Shaping a nanobody against HypA

The surface this nanobody covers on HypA has two parts, a stretch of helix and the exposed edge of a neighbouring beta strand. HypA is a hydrogenase maturation factor, here from Chrysiogenaceae. Every structure and binding outcome below comes from evaluating computer-built interfaces, and none is measured.

Target sequence: MHEFSLIQNLLQQCEYHAEQAGSHKVLAIHVSIGMMAGVEPELFKRAYDTFRQQTVCSDAELEIHWQPLELFCLQCASLTSLHEPRYSCQQCGSTSVRVEKGEDILLMRLEME

Starting nanobody: QVQLVEYGGGSVQAGGYLRLSCVASGSVSGIDILGWYRQAPGKERELVASISTSGIEVYADSVKGRFTISRDNAKNTVYLQMNSLKPEDTAVYYCAAFLKNSNTLKYWGQGTQVTVSS

In silico complex, binder last:
């Protein structure tokens, strides 16, 4: 399951950083989730609640920061932020765009005891 | 071999601010995590904050919202902005570098004293 694999990877990253910090307890996890990352919110939260047990994150709050699609237009150099899956420049209509944000899941910050 | 040199320690009154910097030199390409630890008299050394090459930040709960870590990968420098300082922040602050794929290869600076008086 896509969300299960994402959560297992997230928890593995948390474990790595806790180990390097010399901490055994994570208190908060800040994650950026792109709107186009293909993630079902309820399934992601349920997977987190299931897999965090018996890990350094067992008591950690998951804080999700939803990231809109951000496009850089290669035609007119405009930057566009969108809450819909439309891969075109809002200024000139070109589909020649580079995605800057909104397609990834990124660990941003951990807070530890 | 990695060498770490800390700058910016000193004395300040409670409510004040300080900015620490740490410059890494030598074999720096293998460094994944740069960070700050502190040790107060009679206490164990503890994490303050760290930051990975990809920008993942880690903070001790005791400093969240008051301290901000940042790094300049081109200069191999890590910064700690310390705001709203409290007497409890008094400690020797150490820069640390952690290598990728190694739990045992860690490098430490010599430390810089931070003293916060009430």
């Amino acid at each position: 399951m896509h969300e299960f694999s994402l959560i297992q990877n997230l928890l593995q990253q948390c474990e790595y950083h806790a180990e390097q910090a010399g901490s055994h307890k994570v208190l908060a996890i800040h994650v950026s989730i792109g709107m186009m990352a293909g993630v079902e919110p309820e399934l992601f939260k349920r997977a987190y609640d299931t897999f965090r047990q018996q890990t350094v994150c067992s008591d950690a709050e998951l804080e999700i920061h939803w990231q809109p699609l951000e496009l850089f237009c290669l035609q007119c150099a405009s930057l566009t932020s969108l809450h819909e899956p439309r891969y075109s420049c809002q200024q000139c209509g070109s589909t020649s765009v580079r995605v800057e944000k909104g397609e990834d899941i990124l660990l941003m910050r951990l807070e530890m005891e | 071999q990695v060498q770490l040199v800390e700058y910016g320690g000193g004395s300040v009154q409670a409510g004040g601010y300080l900015r620490l910097s740490c410059v890494a030199s030598g074999s720096v390409s293998g460094i994944d995590i740069l960070g700050w630890y502190r040790q107060a008299p009679g206490k164990e050394r503890e994490l303050v904050a760290s930051i990975s090459t990809s920008g993942i930040e880690v903070y001790a709960d005791s400093v969240k919202g008051r301290f901000t870590i940042s790094r300049d990968n081109a200069k191999n420098t890590v910064y700690l902005q310390m705001n709203s300082l409290k007497p409890e922040d008094t400690a020797v602050y150490y820069c640390a570098a952690f290598l990728k794929n190694s739990n045992t290869l860690k490098y430490w600076g010599q430390g810089t004293q931070v003293t916060v008086s009430s």

Residues are numbered sequentially along each chain, without an antibody numbering scheme. The target's helix presents Tyr16, His17, Gln20 and Ala21 to the nanobody's CDR loops and framework. The target's strand, Leu107 to Met112, pairs with CDR2 and the framework just after it through backbone hydrogen bonds. Each mutant is built on and compared with the template, meaning the best design so far.

Problem: What does G55N/E57I do in CDR2?

Solution: Predicted affinity is far lower. In the template, Gly55 grazes the target's Met108, while Glu57 forms backbone hydrogen bonds with Met108 and Leu110. The mutant cannot be placed reliably, so its contacts are unknown and neither mutation can be singled out.

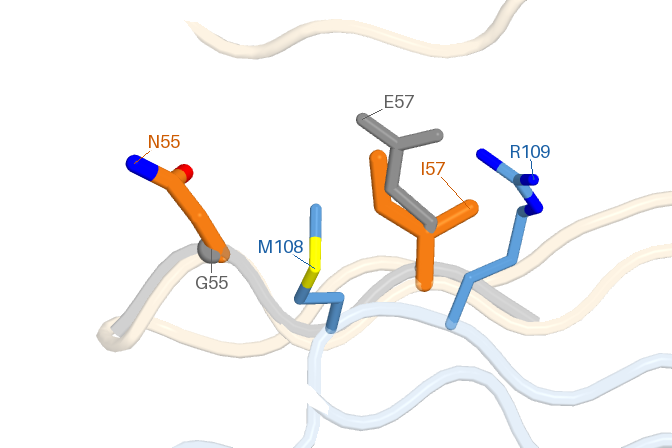
G55N/E57I laid onto the template's pose near the target's Met108 and Arg109, with old side chains gray, new ones orange and target residues blue. In every panel, a dashed line is a polar contact in that particular model; the text follows the consensus of the predictions, so the two can differ.

Problem: How does I56V/F98K fare?

Solution: Predicted affinity increases, and this mutant becomes the template. The smaller Val56 keeps isoleucine's contacts with the target's His17 and Leu107. In CDR3, Phe98 rests against the target's Gln20, whereas Lys98 lies against both Gln20 and Tyr16 and hydrogen-bonds to the tyrosine. The binder's Asn103 loses its bond to Gln20. A flexible, polar side chain may suit this polar helix face, but the two mutations cannot be judged apart.

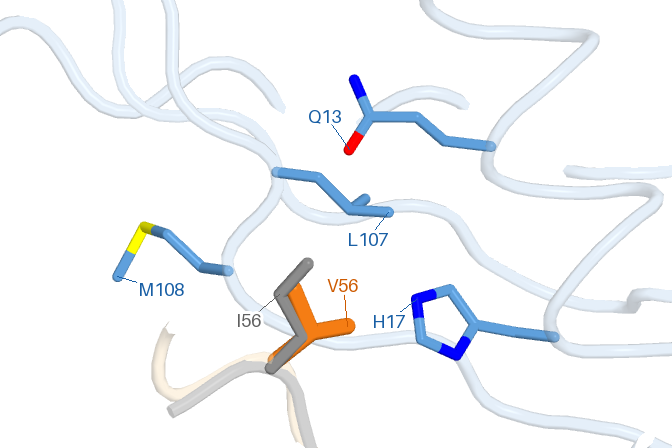
I56V with the target's Gln13, His17, Leu107 and Met108.

Problem: What follows from V58I/N103L?

Solution: It is predicted to impair binding severely, and no trustworthy complex emerges. Val58 sits among the target's His17, Leu110 and Met112, where helix meets strand, while Asn103 only brushes Gln20. An extra carbon at 58 might crowd that junction, though N103L could also be responsible.

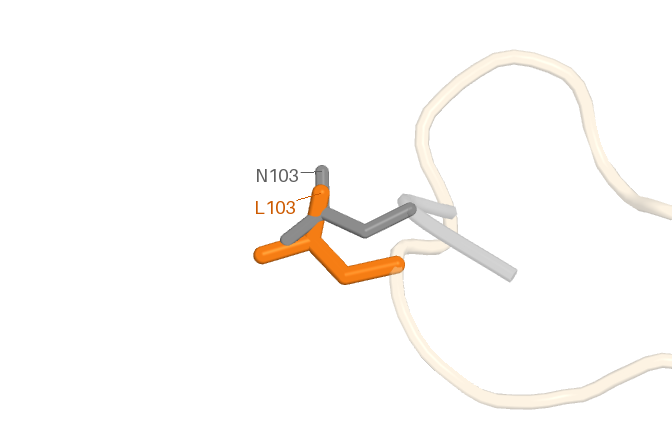
N103L laid onto the template's pose, with no target residue close enough to draw.

Problem: And two aromatic rings, E57Y/V58F?

Solution: This is a much poorer predicted binder, with no dependable placement. In the template, Glu57 pairs with the strand and lies against the target's Arg109, beside the nestled Val58. The rings remove a negative charge near that arginine and add bulk at the junction, and either could be costly.

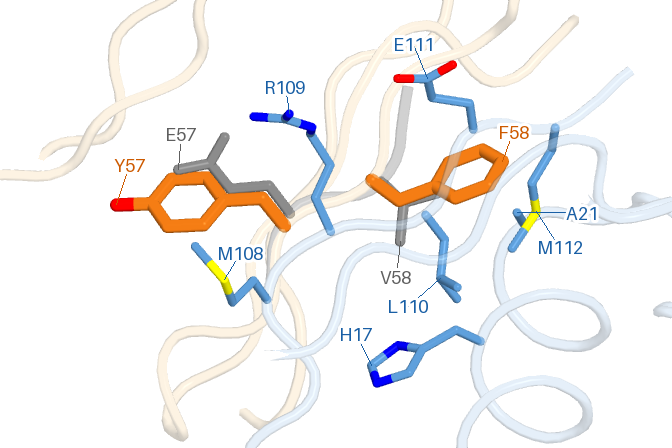
E57Y/V58F laid onto the template's pose among the target's His17, Ala21 and Met108 to Met112.

Problem: What about L105A in CDR3?

Solution: Predicted affinity is higher, and L105A joins I56V/F98K in the template. Neither leucine nor alanine holds a steady contact with the target, and Lys98 loses its hydrogen bond to the target's Tyr16. The contacts do not explain the gain, though an effect on loop shape is conceivable.

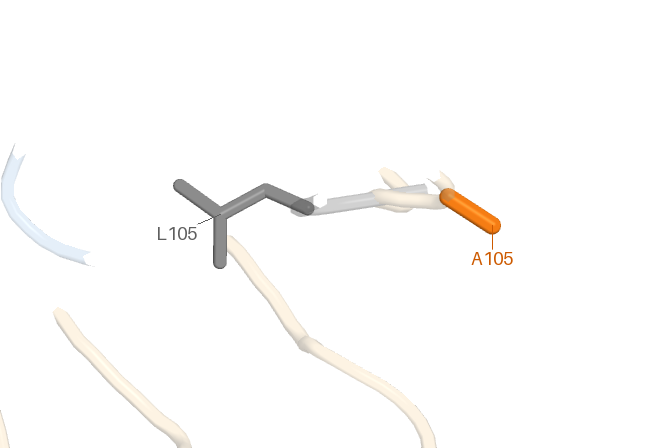
L105A, with the old binder laid onto the new pose and no target residue close enough to draw.

Problem: How does G55W/N103S compare?

Solution: Predicted affinity is about the same, so the template stays. Tryptophan skims the target's Met108 just as glycine does, and position 103 has no lasting contact in either form. Position 55 apparently has room for a large ring but little to offer it.

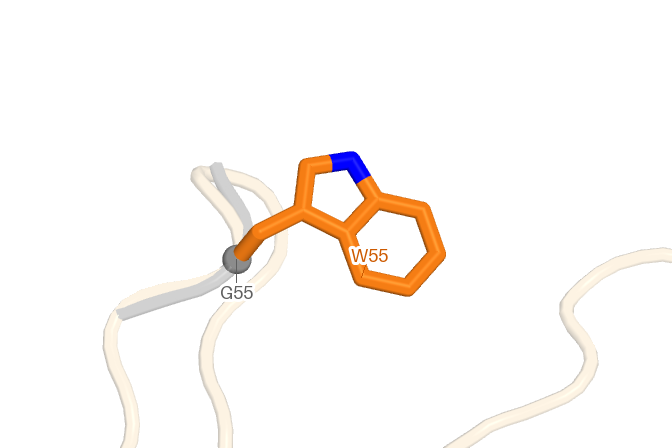
G55W, with no target residue near enough to show.

Problem: What happens with D32N/E57D?

Solution: Predicted affinity decreases sharply. The template's Asp32, in CDR1, hydrogen-bonds to the target's Tyr16, and asparagine removes its charge. Asp57 keeps glutamate's charge but has less reach toward the target's Arg109. Both changes look mild, yet no convincing fit appears for the pair.

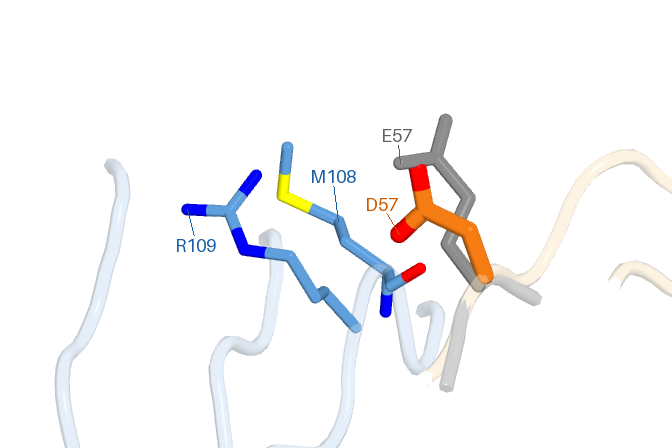
E57D laid onto the template's pose beside the target's Met108 and Arg109.

Problem: What is the effect of E57R/Y59L?

Solution: Predicted affinity is much lower, and the binding position becomes uncertain. The template's Glu57 and Tyr59 both touch the target's Arg109, and Tyr59 extends the backbone pairing to Leu110 and Met112. Arginine would put like charges together, while leucine removes the ring. Either might unsettle the pairing.

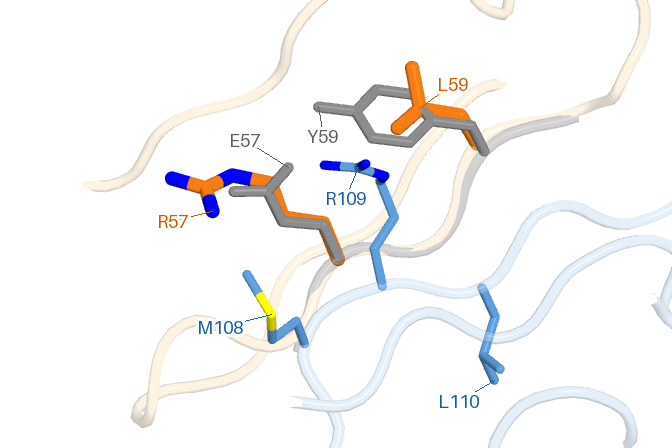
E57R/Y59L laid onto the template's pose near the target's Met108, Arg109 and Leu110.

Problem: What does G55D do on its own?

Solution: Predicted affinity is essentially unchanged, and the mutation is not kept. Aspartate, like glycine, makes only glancing contact with the target's Met108. With both a charge and a ring tolerated here, E57I looks the likelier culprit in G55N/E57I.

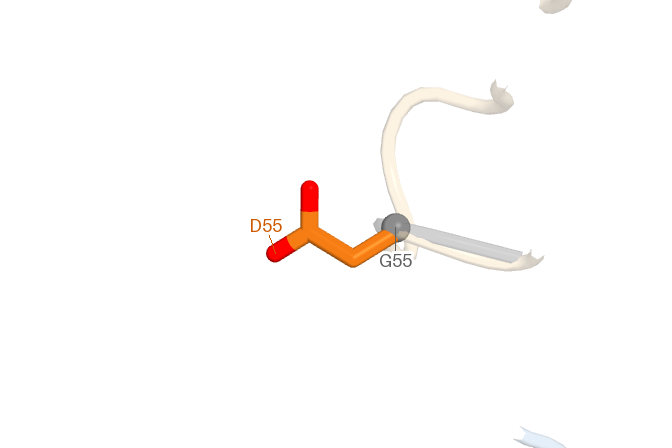
G55D, with no target residue within drawing range.

Problem: How does D32L/E57Q turn out?

Solution: It is a far poorer predicted binder, and its contacts cannot be read with confidence. Leucine's side chain cannot reproduce Asp32's hydrogen bond to the target's Tyr16. Glutamine keeps Glu57's length but drops its charge beside the target's Arg109. Their separate costs are unknown.

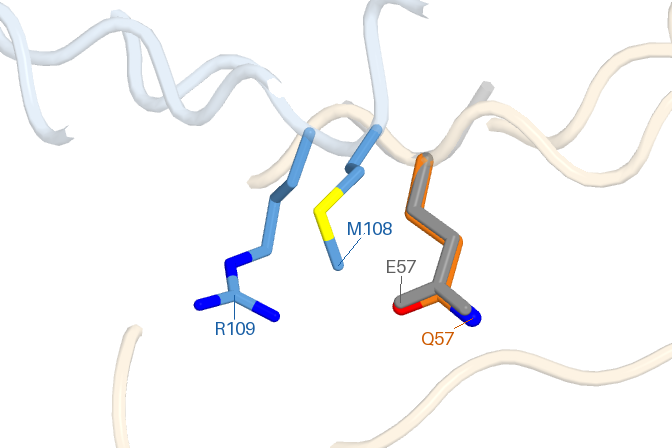
E57Q laid onto the template's pose next to the target's Met108 and Arg109.

Problem: What comes of Y59F/K106H?

Solution: Predicted affinity holds roughly level, and the template stands. Phe59 preserves the contact with the target's Arg109 and the backbone bonds to Leu110 and Met112. In CDR3, His106 hydrogen-bonds to the target's Gln20 backbone, as Lys106 does. The binder's Tyr37 shifts its bond from the Gln20 backbone to that of Ala21, and its Ile33 leaves Tyr16, with no evident net cost.

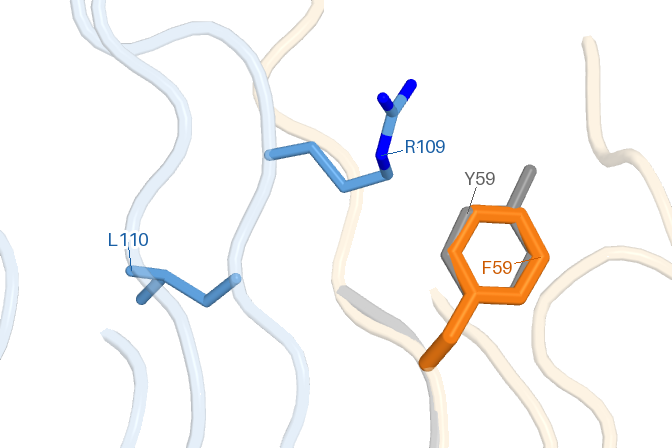
Y59F with the target's Arg109 and Leu110.

Problem: Where does I33N/E57Y lead?

Solution: Predicted affinity decreases steeply, with no credible arrangement of the complex. The template's Ile33, in CDR1, leans on the target's Tyr16 and Gln20, and asparagine offers them less nonpolar surface. Glu57 is again replaced beside the target's Arg109. Its backbone bonds need no particular side chain, so any role in the loss probably involves that contact or the shape of CDR2.

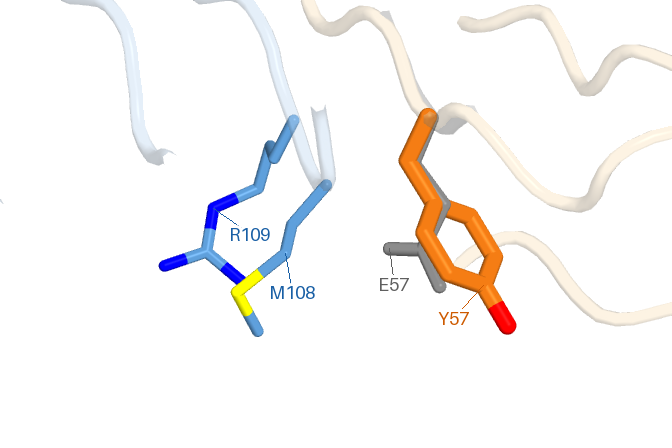
E57Y laid onto the template's pose by the target's Met108 and Arg109.

Problem: How does S52Y/N103L perform?

Solution: It is predicted to impair binding greatly. Ser52 in CDR2 hardly reaches the target's His17, whereas Tyr52 hydrogen-bonds to it and presses against Tyr16, His17 and Gln20. The binder's Lys98 also gains a bond to Gln20. However, its Ile33 loses Tyr16, Tyr37 loses the Gln20 backbone, and Val58 loses His17. The ring may be wedging the helix away from its usual partners. Leu103 makes no steady contact, but it appears in both this mutant and V58I/N103L and cannot be cleared.

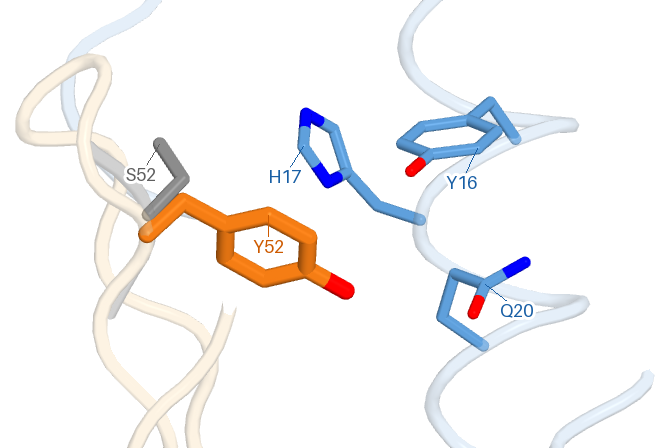
S52Y with the target's Tyr16, His17 and Gln20.

Problem: What does Y59F do alone?

Solution: Predicted affinity stays about where it was, so Tyr59 remains. Phenylalanine rests on the target's Arg109 and keeps the backbone bonds to Leu110 and Met112, suggesting that tyrosine's hydroxyl adds little.

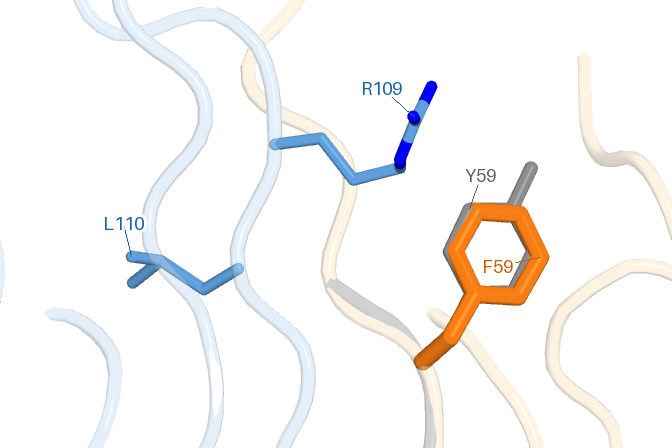
Y59F beside the target's Arg109 and Leu110.

Problem: What does V58L/N103S change?

Solution: Predicted affinity is lower. Leu58 retains valine's contacts with the target's His17, Leu110 and Met112 and adds Ala21, while the binder's Tyr37 loses its bond to the Gln20 backbone. Ser103 stays out of steady contact and is tolerated alongside G55W, so extra bulk at 58 is the likelier cause.

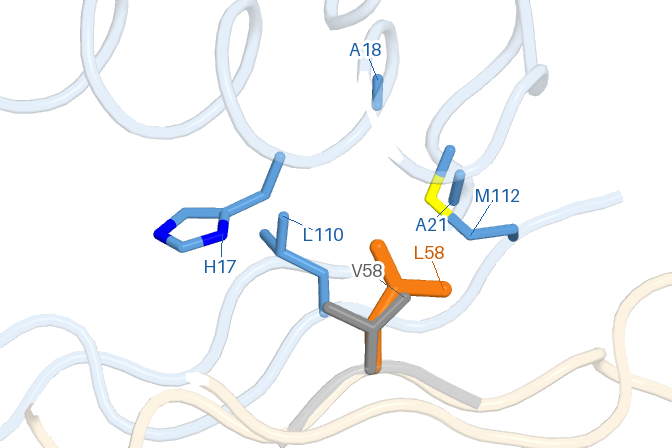
V58L among the target's His17, Ala18, Ala21, Leu110 and Met112.

Problem: What is the result of S52D?

Solution: Predicted affinity is little changed, and the template keeps its serine. Where Ser52 only grazes the target's His17, Asp52 lies against it and forms a hydrogen bond. The cost of drawing a charged group out of water may offset that new bond.

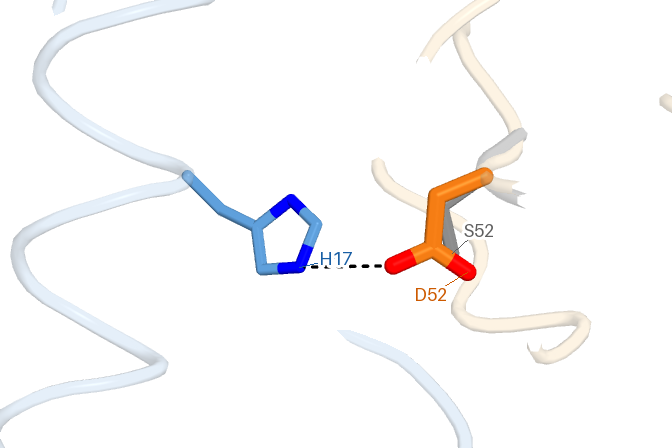
S52D with the target's His17.

The best design overall carries I56V/F98K/L105A. It is a far better predicted binder than the starting nanobody, and its interface is modelled with confidence.

Final nanobody: QVQLVEYGGGSVQAGGYLRLSCVASGSVSGIDILGWYRQAPGKERELVASISTSGVEVYADSVKGRFTISRDNAKNTVYLQMNSLKPEDTAVYYCAAKLKNSNTAKYWGQGTQVTVSS

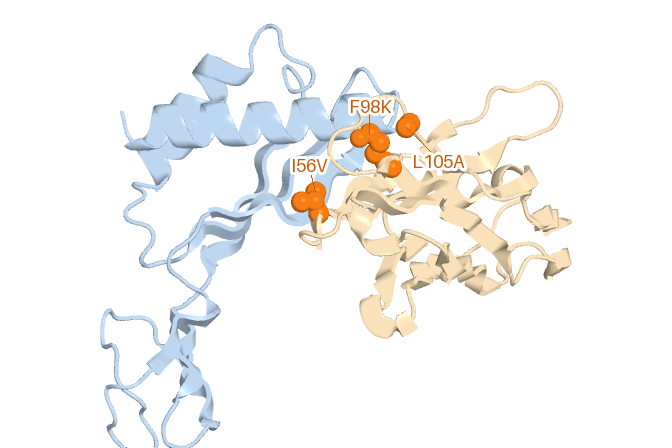
The final complex, with the target pale blue, the binder pale orange and side chains that differ from the start as orange spheres.

Along the target's strand, the predictions favor preserving the backbone pairing made by the binder's Glu57, Tyr59 and Asp61, with the framework's Lys64 forming a salt bridge to the target's Glu111. Glutamate is the safest choice at 57, since every mutant replacing it is a far poorer predicted binder, although each carries a second mutation. Either tyrosine or phenylalanine serves at 59, against the target's Arg109. Where strand meets helix, compact valines are favored at 56 and 58, and anything larger at 58 is best avoided.

Against the target's helix, the favored design offers Asp32 as a hydrogen-bond partner for Tyr16, nonpolar Ile33 and Leu47 for packing, a flexible Lys98 beside Gln20, and Tyr37 and Lys106 to bond with the Gln20 backbone. Alanine is preferred to leucine at 105, for reasons the contacts do not reveal, and position 55 accepts very different side chains without gain. Tyrosine at 52 and leucine at 103 are both suspect. Across this surface, the predictions favor a close fit that leaves the strand pairing intact over bulk that merely adds contacts.